Biochemist: The target is a DUF2188 domain-containing protein from Methylobacterium: MEASDLKDHPPFRVITFRDGQEVISEDVETEVAARTRFASAIDLCQSRDAAHSHRVELHSGGETIETWPQSGA

The starting nanobody, numbered sequentially along the chain, is: QVQLVESGGGLVQAGGSLRLSCAASGFTVSTYNMAWFRRAPGKEREFVAAIIRRTGYTFYTDSVKGRFTISRDHAKNTVSLQMNSLRPEDTAVYYCATLSPSGDPGYWGQGTRVTVSA

Structure prediction before any mutation:
Amino acid sequence: MEASDLKDHPPFRVITFRDGQEVISEDVETEVAARTRFASAIDLCQSRDAAHSHRVELHSGGETIETWPQSGA
Amino acid sequence: QVQLVESGGGLVQAGGSLRLSCAASGFTVSTYNMAWFRRAPGKEREFVAAIIRRTGYTFYTDSVKGRFTISRDHAKNTVSLQMNSLRPEDTAVYYCATLSPSGDPGYWGQGTRVTVSA
């Protein structure tokens, strides 16, 4: 039973970048909330057709565990 | 009245496949970002997969990437989780949920049980 079996753990952060600059950062206490905010950030960026200039990262325990857009998209 | 009802759970051997379905009522499946979470015995609920309402963009927890596929069917008003190459560690109750645009929690189903035997 490795600690890696608990991969997605606090602290969580959802970070939005515009043209490489961090413009929004939210600290989130739970995985459910973090995944919700990550999805909402993507949805907002997509509603504005902003994928060419914006990037959203989800951090768990100080590690980036998800990035939108994904490389090669 | 918003309601989510999961189905398709059961007992399956390792390496096998199951397809879970989440029937939505009271809203269309494109109204919210949708997700699957799971809870293994004695553990905290963990994220599995999500699909973004506007574009259908999908993302997954690392342990299921390449094995699980989330999708939605607007005609049936359902969200599905195709689970391939199942492992015993996938054993859990699987929950369908909405991901609220401005906050959490959203609506949750009651869950469907998946047991993967060695």

Structural biologist: Every structure and effect on binding here is a computer prediction, not a measurement.

Biochemist: What happens with phenylalanine 59 to tryptophan plus leucine 99 to glutamine in the binder?

Structural biologist: Phe59 in CDR2 rests against target Phe38 and Ala39, and Leu99 in CDR3 against target Thr36. The variant scores below the parent sequence. It has no reliable pose, and either replacement could be responsible.

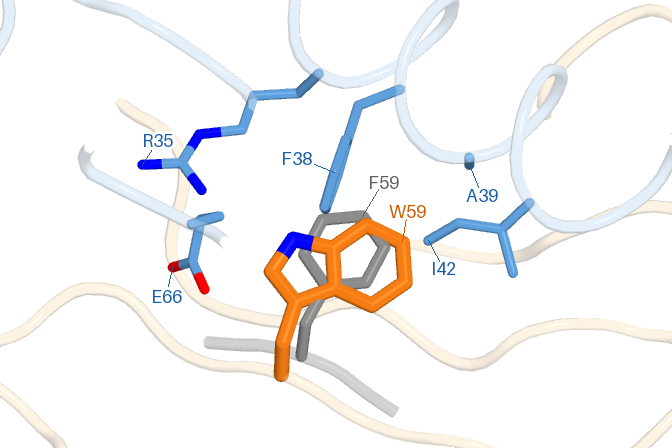
Phenylalanine 59 to tryptophan, with the old side chain gray, the new one orange, and target residues including Phe38 and Ala39 blue. Here and below, any dashes link polar atoms that lie close in one sampled model; some don't hold up in repeat predictions, and the text doesn't count them.

Biochemist: And phenylalanine 59 to valine alone?

Structural biologist: Removing the ring beside target Phe38 and Ala39 is predicted to weaken binding. The binder's placement becomes uncertain, perhaps because valine cannot fill that space.

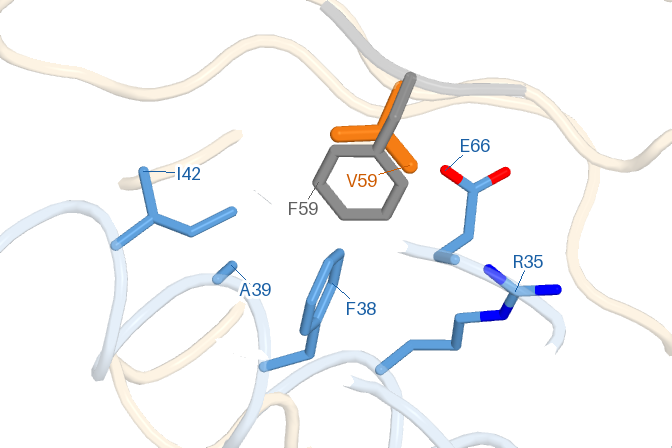
Phenylalanine 59 to valine, overlaid on the parent pose near target Phe38 and Ala39.

Biochemist: What about glycine 103 to serine with proline 105 to glycine?

Structural biologist: In CDR3, Gly103 grazes target Thr36, while Pro105 makes no lasting contact. This variant is predicted to bind more tightly and becomes the parent sequence. Neither new residue steadily touches the target, but binder Arg54 gains a salt bridge to target Asp43, while binder Pro101 loses a backbone hydrogen bond to target Ser40. The benefit may come indirectly, through loop shape.

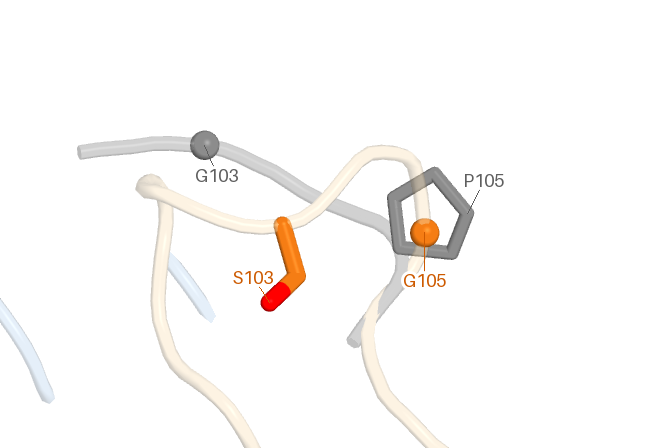
Glycine 103 to serine and proline 105 to glycine, with the old binder overlaid on the new pose.

Biochemist: Asparagine 33 to tryptophan, together with threonine 55 to glutamine?

Structural biologist: Asn33 in CDR1 touches target Ala39, and Thr55 in CDR2 hydrogen-bonds to target Gln46. The pair is predicted to be very damaging. No dependable pose emerges, so crowding by the larger side chains is only a guess.

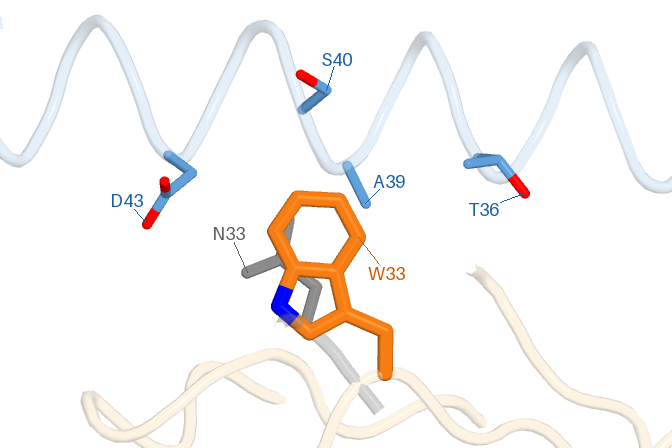
Asparagine 33 to tryptophan near target Thr36, Ala39, Ser40 and Asp43.

Biochemist: How do arginine 54 to leucine and leucine 99 to serine fare?

Structural biologist: Arg54 in CDR2 meets target Asp43 and Ser47, and Leu99 meets target Thr36. Predicted binding is weaker. Leu54 has no steady partner, Ser99 lies against target Val32 and Ala33 in a shifted pose, and framework Phe47 leaves target Glu31. Losing either the salt bridge or the nonpolar bulk could matter.

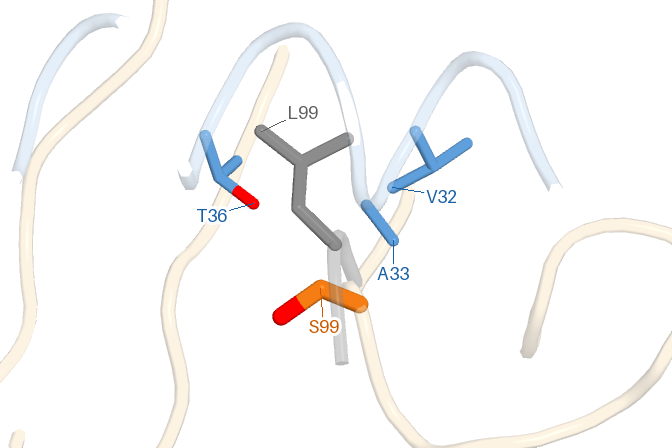
Leucine 99 to serine in the new pose, near target Val32, Ala33 and Thr36.

Biochemist: And leucine 99 to aspartate with proline 101 to valine?

Structural biologist: Leu99 sits on target Thr36, and Pro101 brushes target Thr36 and Ser40. The combination is predicted to destabilize the complex. Asp99 hydrogen-bonds to that threonine, but Val101 holds no contact, and the binder shifts, again separating its Phe47 from target Glu31. The new bond apparently cannot compensate.

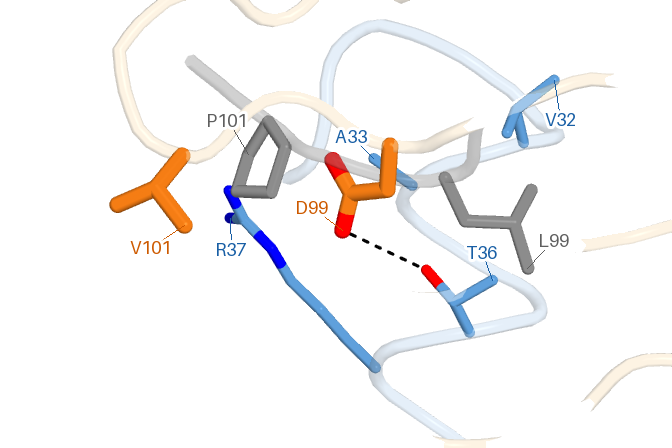
Leucine 99 to aspartate and proline 101 to valine in the new pose, near target Val32, Ala33 and Thr36.

Biochemist: What of threonine 55 to isoleucine and phenylalanine 59 to tyrosine?

Structural biologist: Thr55 hydrogen-bonds to target Gln46, and Phe59 covers target Phe38 and Ala39. This scores below the parent sequence. Ile55 still touches the glutamine but has no hydroxyl to bond with, while Tyr59 contacts target Phe38 and Glu66. The missing bond is a plausible cause, though it is not isolated.

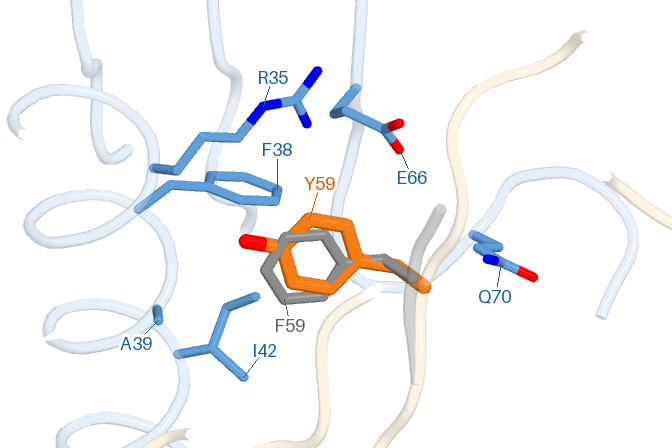
Phenylalanine 59 to tyrosine near target Phe38, Ala39 and Glu66.

Biochemist: Isoleucine 52 to leucine, plus arginine 53 to lysine?

Structural biologist: In CDR2, Ile52 touches target Ala39, Ile42 and Asp43, and Arg53 forms a salt bridge with that aspartate. The variant is predicted to bind more weakly. Lys53 keeps the bridge, while Leu52 loses contact with the aspartate, so shape may matter even when chemistry is conserved.

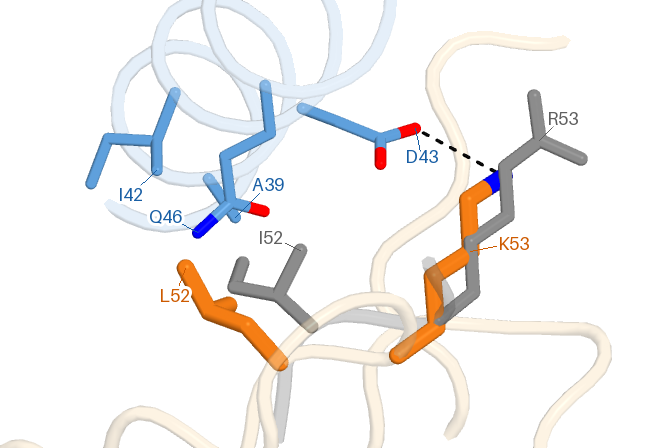
Isoleucine 52 to leucine and arginine 53 to lysine near target Ala39, Ile42 and Asp43.

Biochemist: What about arginine 53 to asparagine and phenylalanine 59 to asparagine?

Structural biologist: Arg53 pairs with target Asp43, and Phe59 lies on target Phe38 and Ala39. The result scores far below the parent sequence, with no convincing pose. Giving up both a charge and an aromatic ring probably costs too much.

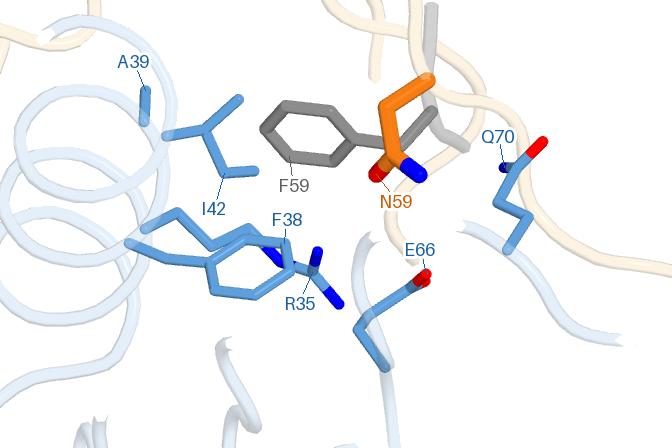
Phenylalanine 59 to asparagine near target Phe38, Ala39 and Ile42.

Biochemist: And leucine 99 to glutamine by itself?

Structural biologist: Replacing the leucine against target Thr36 is predicted to be highly damaging. The binder cannot be placed reliably, but the outcome suggests that this spot prefers a nonpolar side chain to an amide.

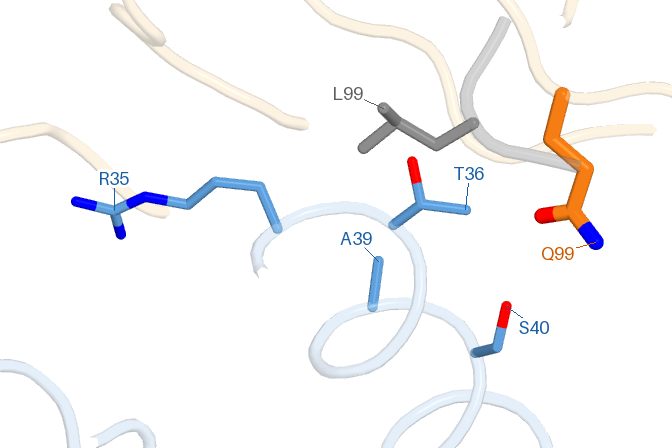
Leucine 99 to glutamine, overlaid on the parent pose near target Thr36 and Ala39.

Biochemist: How about tyrosine 57 to isoleucine with threonine 58 to leucine?

Structural biologist: In CDR2, Tyr57 leans on target Trp68, and Thr58 has no consistent partner. The pair is predicted to stabilize the complex and is carried forward. Ile57 only skims the target, but the Leu58 backbone hydrogen-bonds to target Gln70, which binder Phe59 now touches too. A local rearrangement may outweigh the packing lost at binder Ile52 and between Phe59 and target Ala39.

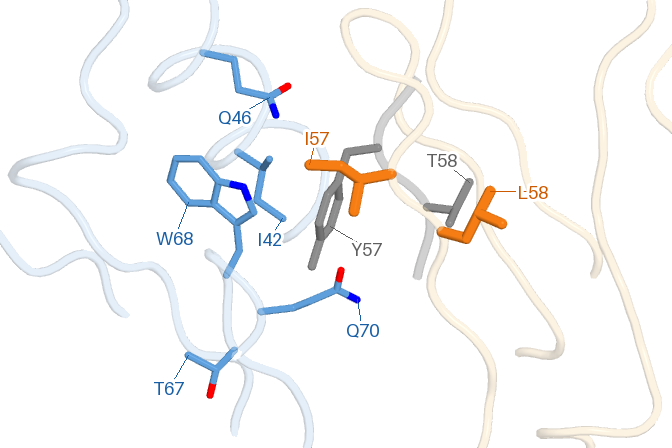
Tyrosine 57 to isoleucine and threonine 58 to leucine near target Gln46, Trp68 and Gln70.

Biochemist: Glycine 105 to phenylalanine?

Structural biologist: Gly105 lightly touches target Val32. Predicted binding is much weaker. Phe105 finds no steady partner, and the contacts do not explain the drop.

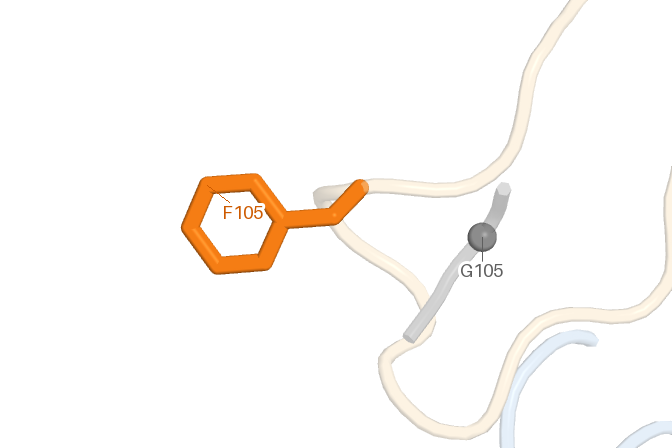
Glycine 105 to phenylalanine, with the old binder overlaid on the new pose.

Biochemist: What do arginine 53 to aspartate and arginine 54 to threonine do?

Structural biologist: Both arginines form salt bridges with target Asp43, and Arg54 also reaches target Gln46 and Ser47. The change is predicted to destabilize the complex greatly. No pose is trustworthy, probably because both positive charges are gone and one acid would face another.

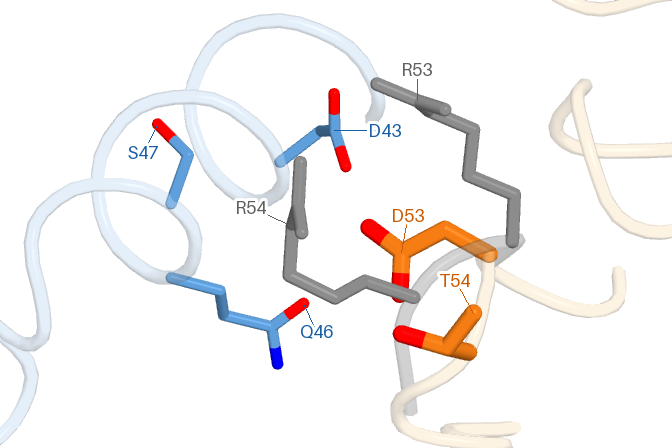
Arginine 53 to aspartate and arginine 54 to threonine, overlaid on the parent pose near target Asp43, Gln46 and Ser47.

Biochemist: And asparagine 33 to tryptophan alone?

Structural biologist: Asn33 sits against target Ala39. The variant scores far below the parent sequence. Trp33 spreads over target Ala39, Ser40 and Asp43, but binder Arg53 and Arg54 lose packing contacts, suggesting that its bulk displaces them.

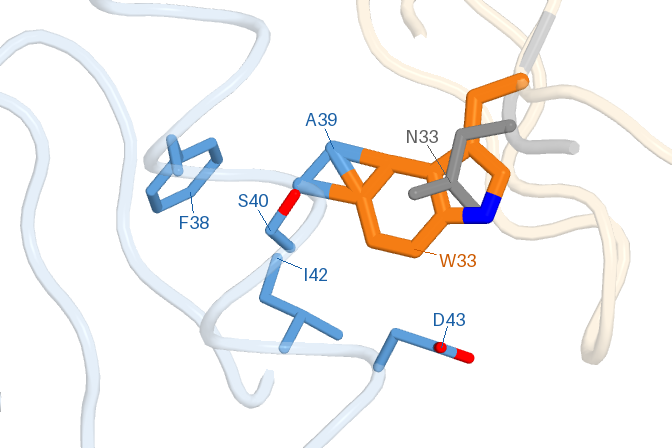
Asparagine 33 to tryptophan near target Ala39, Ser40 and Asp43.

Biochemist: Leucine 99 to aspartate on its own?

Structural biologist: Leu99 now contacts target Thr36 and Ala39. The replacement is predicted to be severely damaging and leaves the pose unresolved. Burying a charge against these uncharged residues is probably costly.

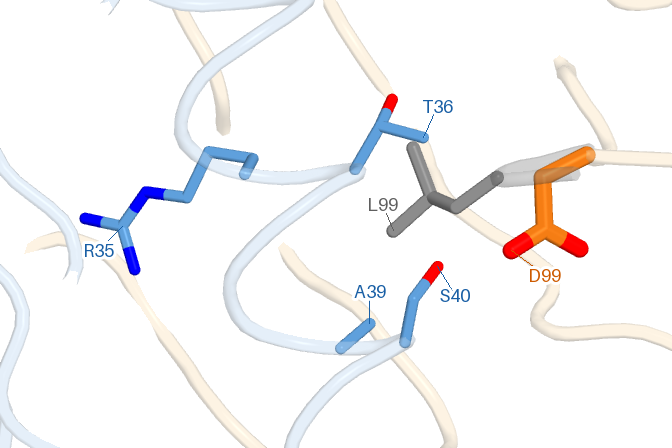
Leucine 99 to aspartate, overlaid on the parent pose near target Thr36 and Ala39.

Biochemist: What about asparagine 33 to tyrosine with arginine 53 to tyrosine?

Structural biologist: Asn33 meets target Ala39, and Arg53 pairs with target Asp43. This variant is predicted to bind far more weakly. Tyr33 touches target Arg35, Thr36 and Ala39 in an altered pose, while Tyr53 makes no stable contact. Crowding and the lost salt bridge may both contribute.

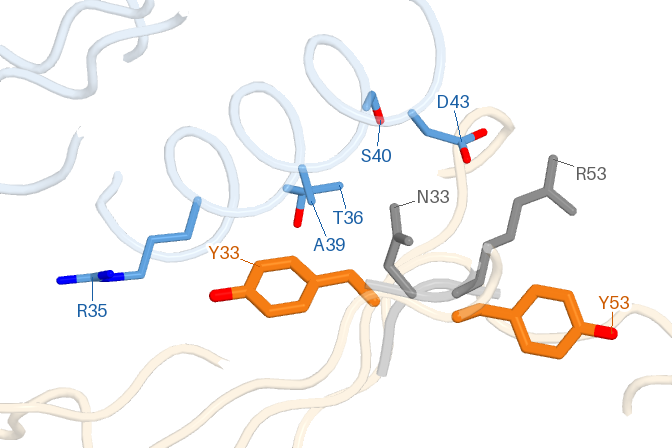
Asparagine 33 to tyrosine and arginine 53 to tyrosine near target Arg35, Thr36, Ala39 and Asp43.

Biochemist: And asparagine 33 to glutamine?

Structural biologist: Lengthening the side chain against target Ala39 is predicted to weaken binding sharply. Gln33 keeps that contact, but the binder moves, its Phe47 leaving target Glu31 and its Arg53 losing packing against target Asp43. Even one extra methylene seems too much.

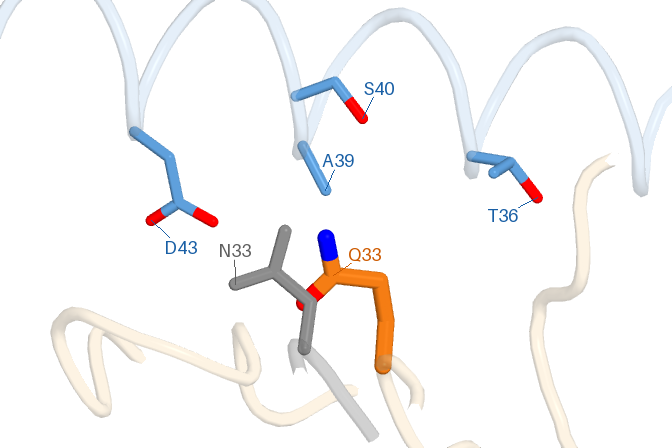
Asparagine 33 to glutamine near target Thr36, Ala39 and Asp43.

Biochemist: What happens with serine 100 to glycine?

Structural biologist: Ser100 in CDR3 just grazes target Thr36. The replacement is predicted to be advantageous and is kept. Gly100 touches just as lightly, but binder Ile52 regains target Ile42, and binder Ser103 gains a backbone hydrogen bond to target Arg37. Glycine's flexibility may let the loop settle against the helix.

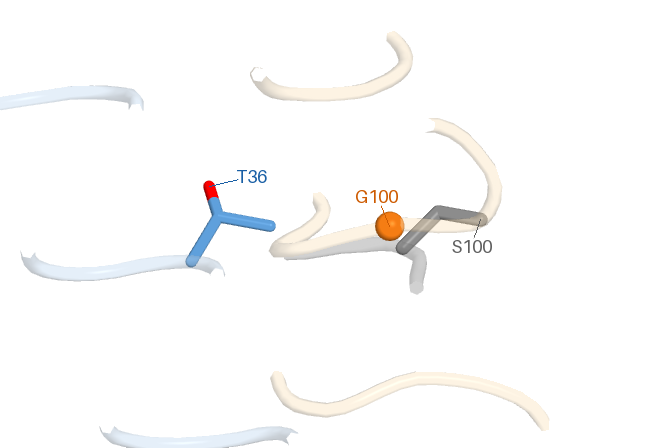
Serine 100 to glycine near target Thr36.

Biochemist: Which sequence comes out best overall?

Structural biologist: That variant does, scoring far above the start with a confidently predicted interface. It carries tyrosine 57 to isoleucine, threonine 58 to leucine, serine 100 to glycine, glycine 103 to serine and proline 105 to glycine.

Its sequence is: QVQLVESGGGLVQAGGSLRLSCAASGFTVSTYNMAWFRRAPGKEREFVAAIIRRTGILFYTDSVKGRFTISRDHAKNTVSLQMNSLRPEDTAVYYCATLGPSSDGGYWGQGTRVTVSA

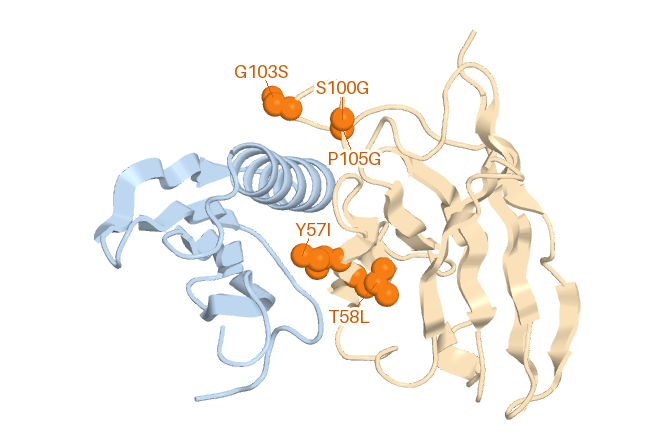
The final complex, with the target pale blue, the binder pale orange and the replaced side chains as orange spheres.

Biochemist: So what does this target want from a binder?

Structural biologist: The predictions favor a close fit along the target's helical face from Glu31 to Ser47. On the binder, that means arginines at 53 and 54 for target Asp43, a compact asparagine at 33 against target Ala39, and probably a hydroxyl at 55 for target Gln46. Nonpolar packing comes from Leu99 on target Thr36 and Ala39, Ile52 on target Ala39 and Ile42, and Phe59 on target Phe38 and Ile42. Framework Phe37, Phe47 and Trp108 cover the target's Glu31 and Val32 end, though no variant tests them.

The predictions disfavor larger residues at 33, polar ones at 99, valine at 59, phenylalanine at 105 and loss of the paired positive charges. The predicted gains come from keeping the central contacts and changing the loop residues beside them.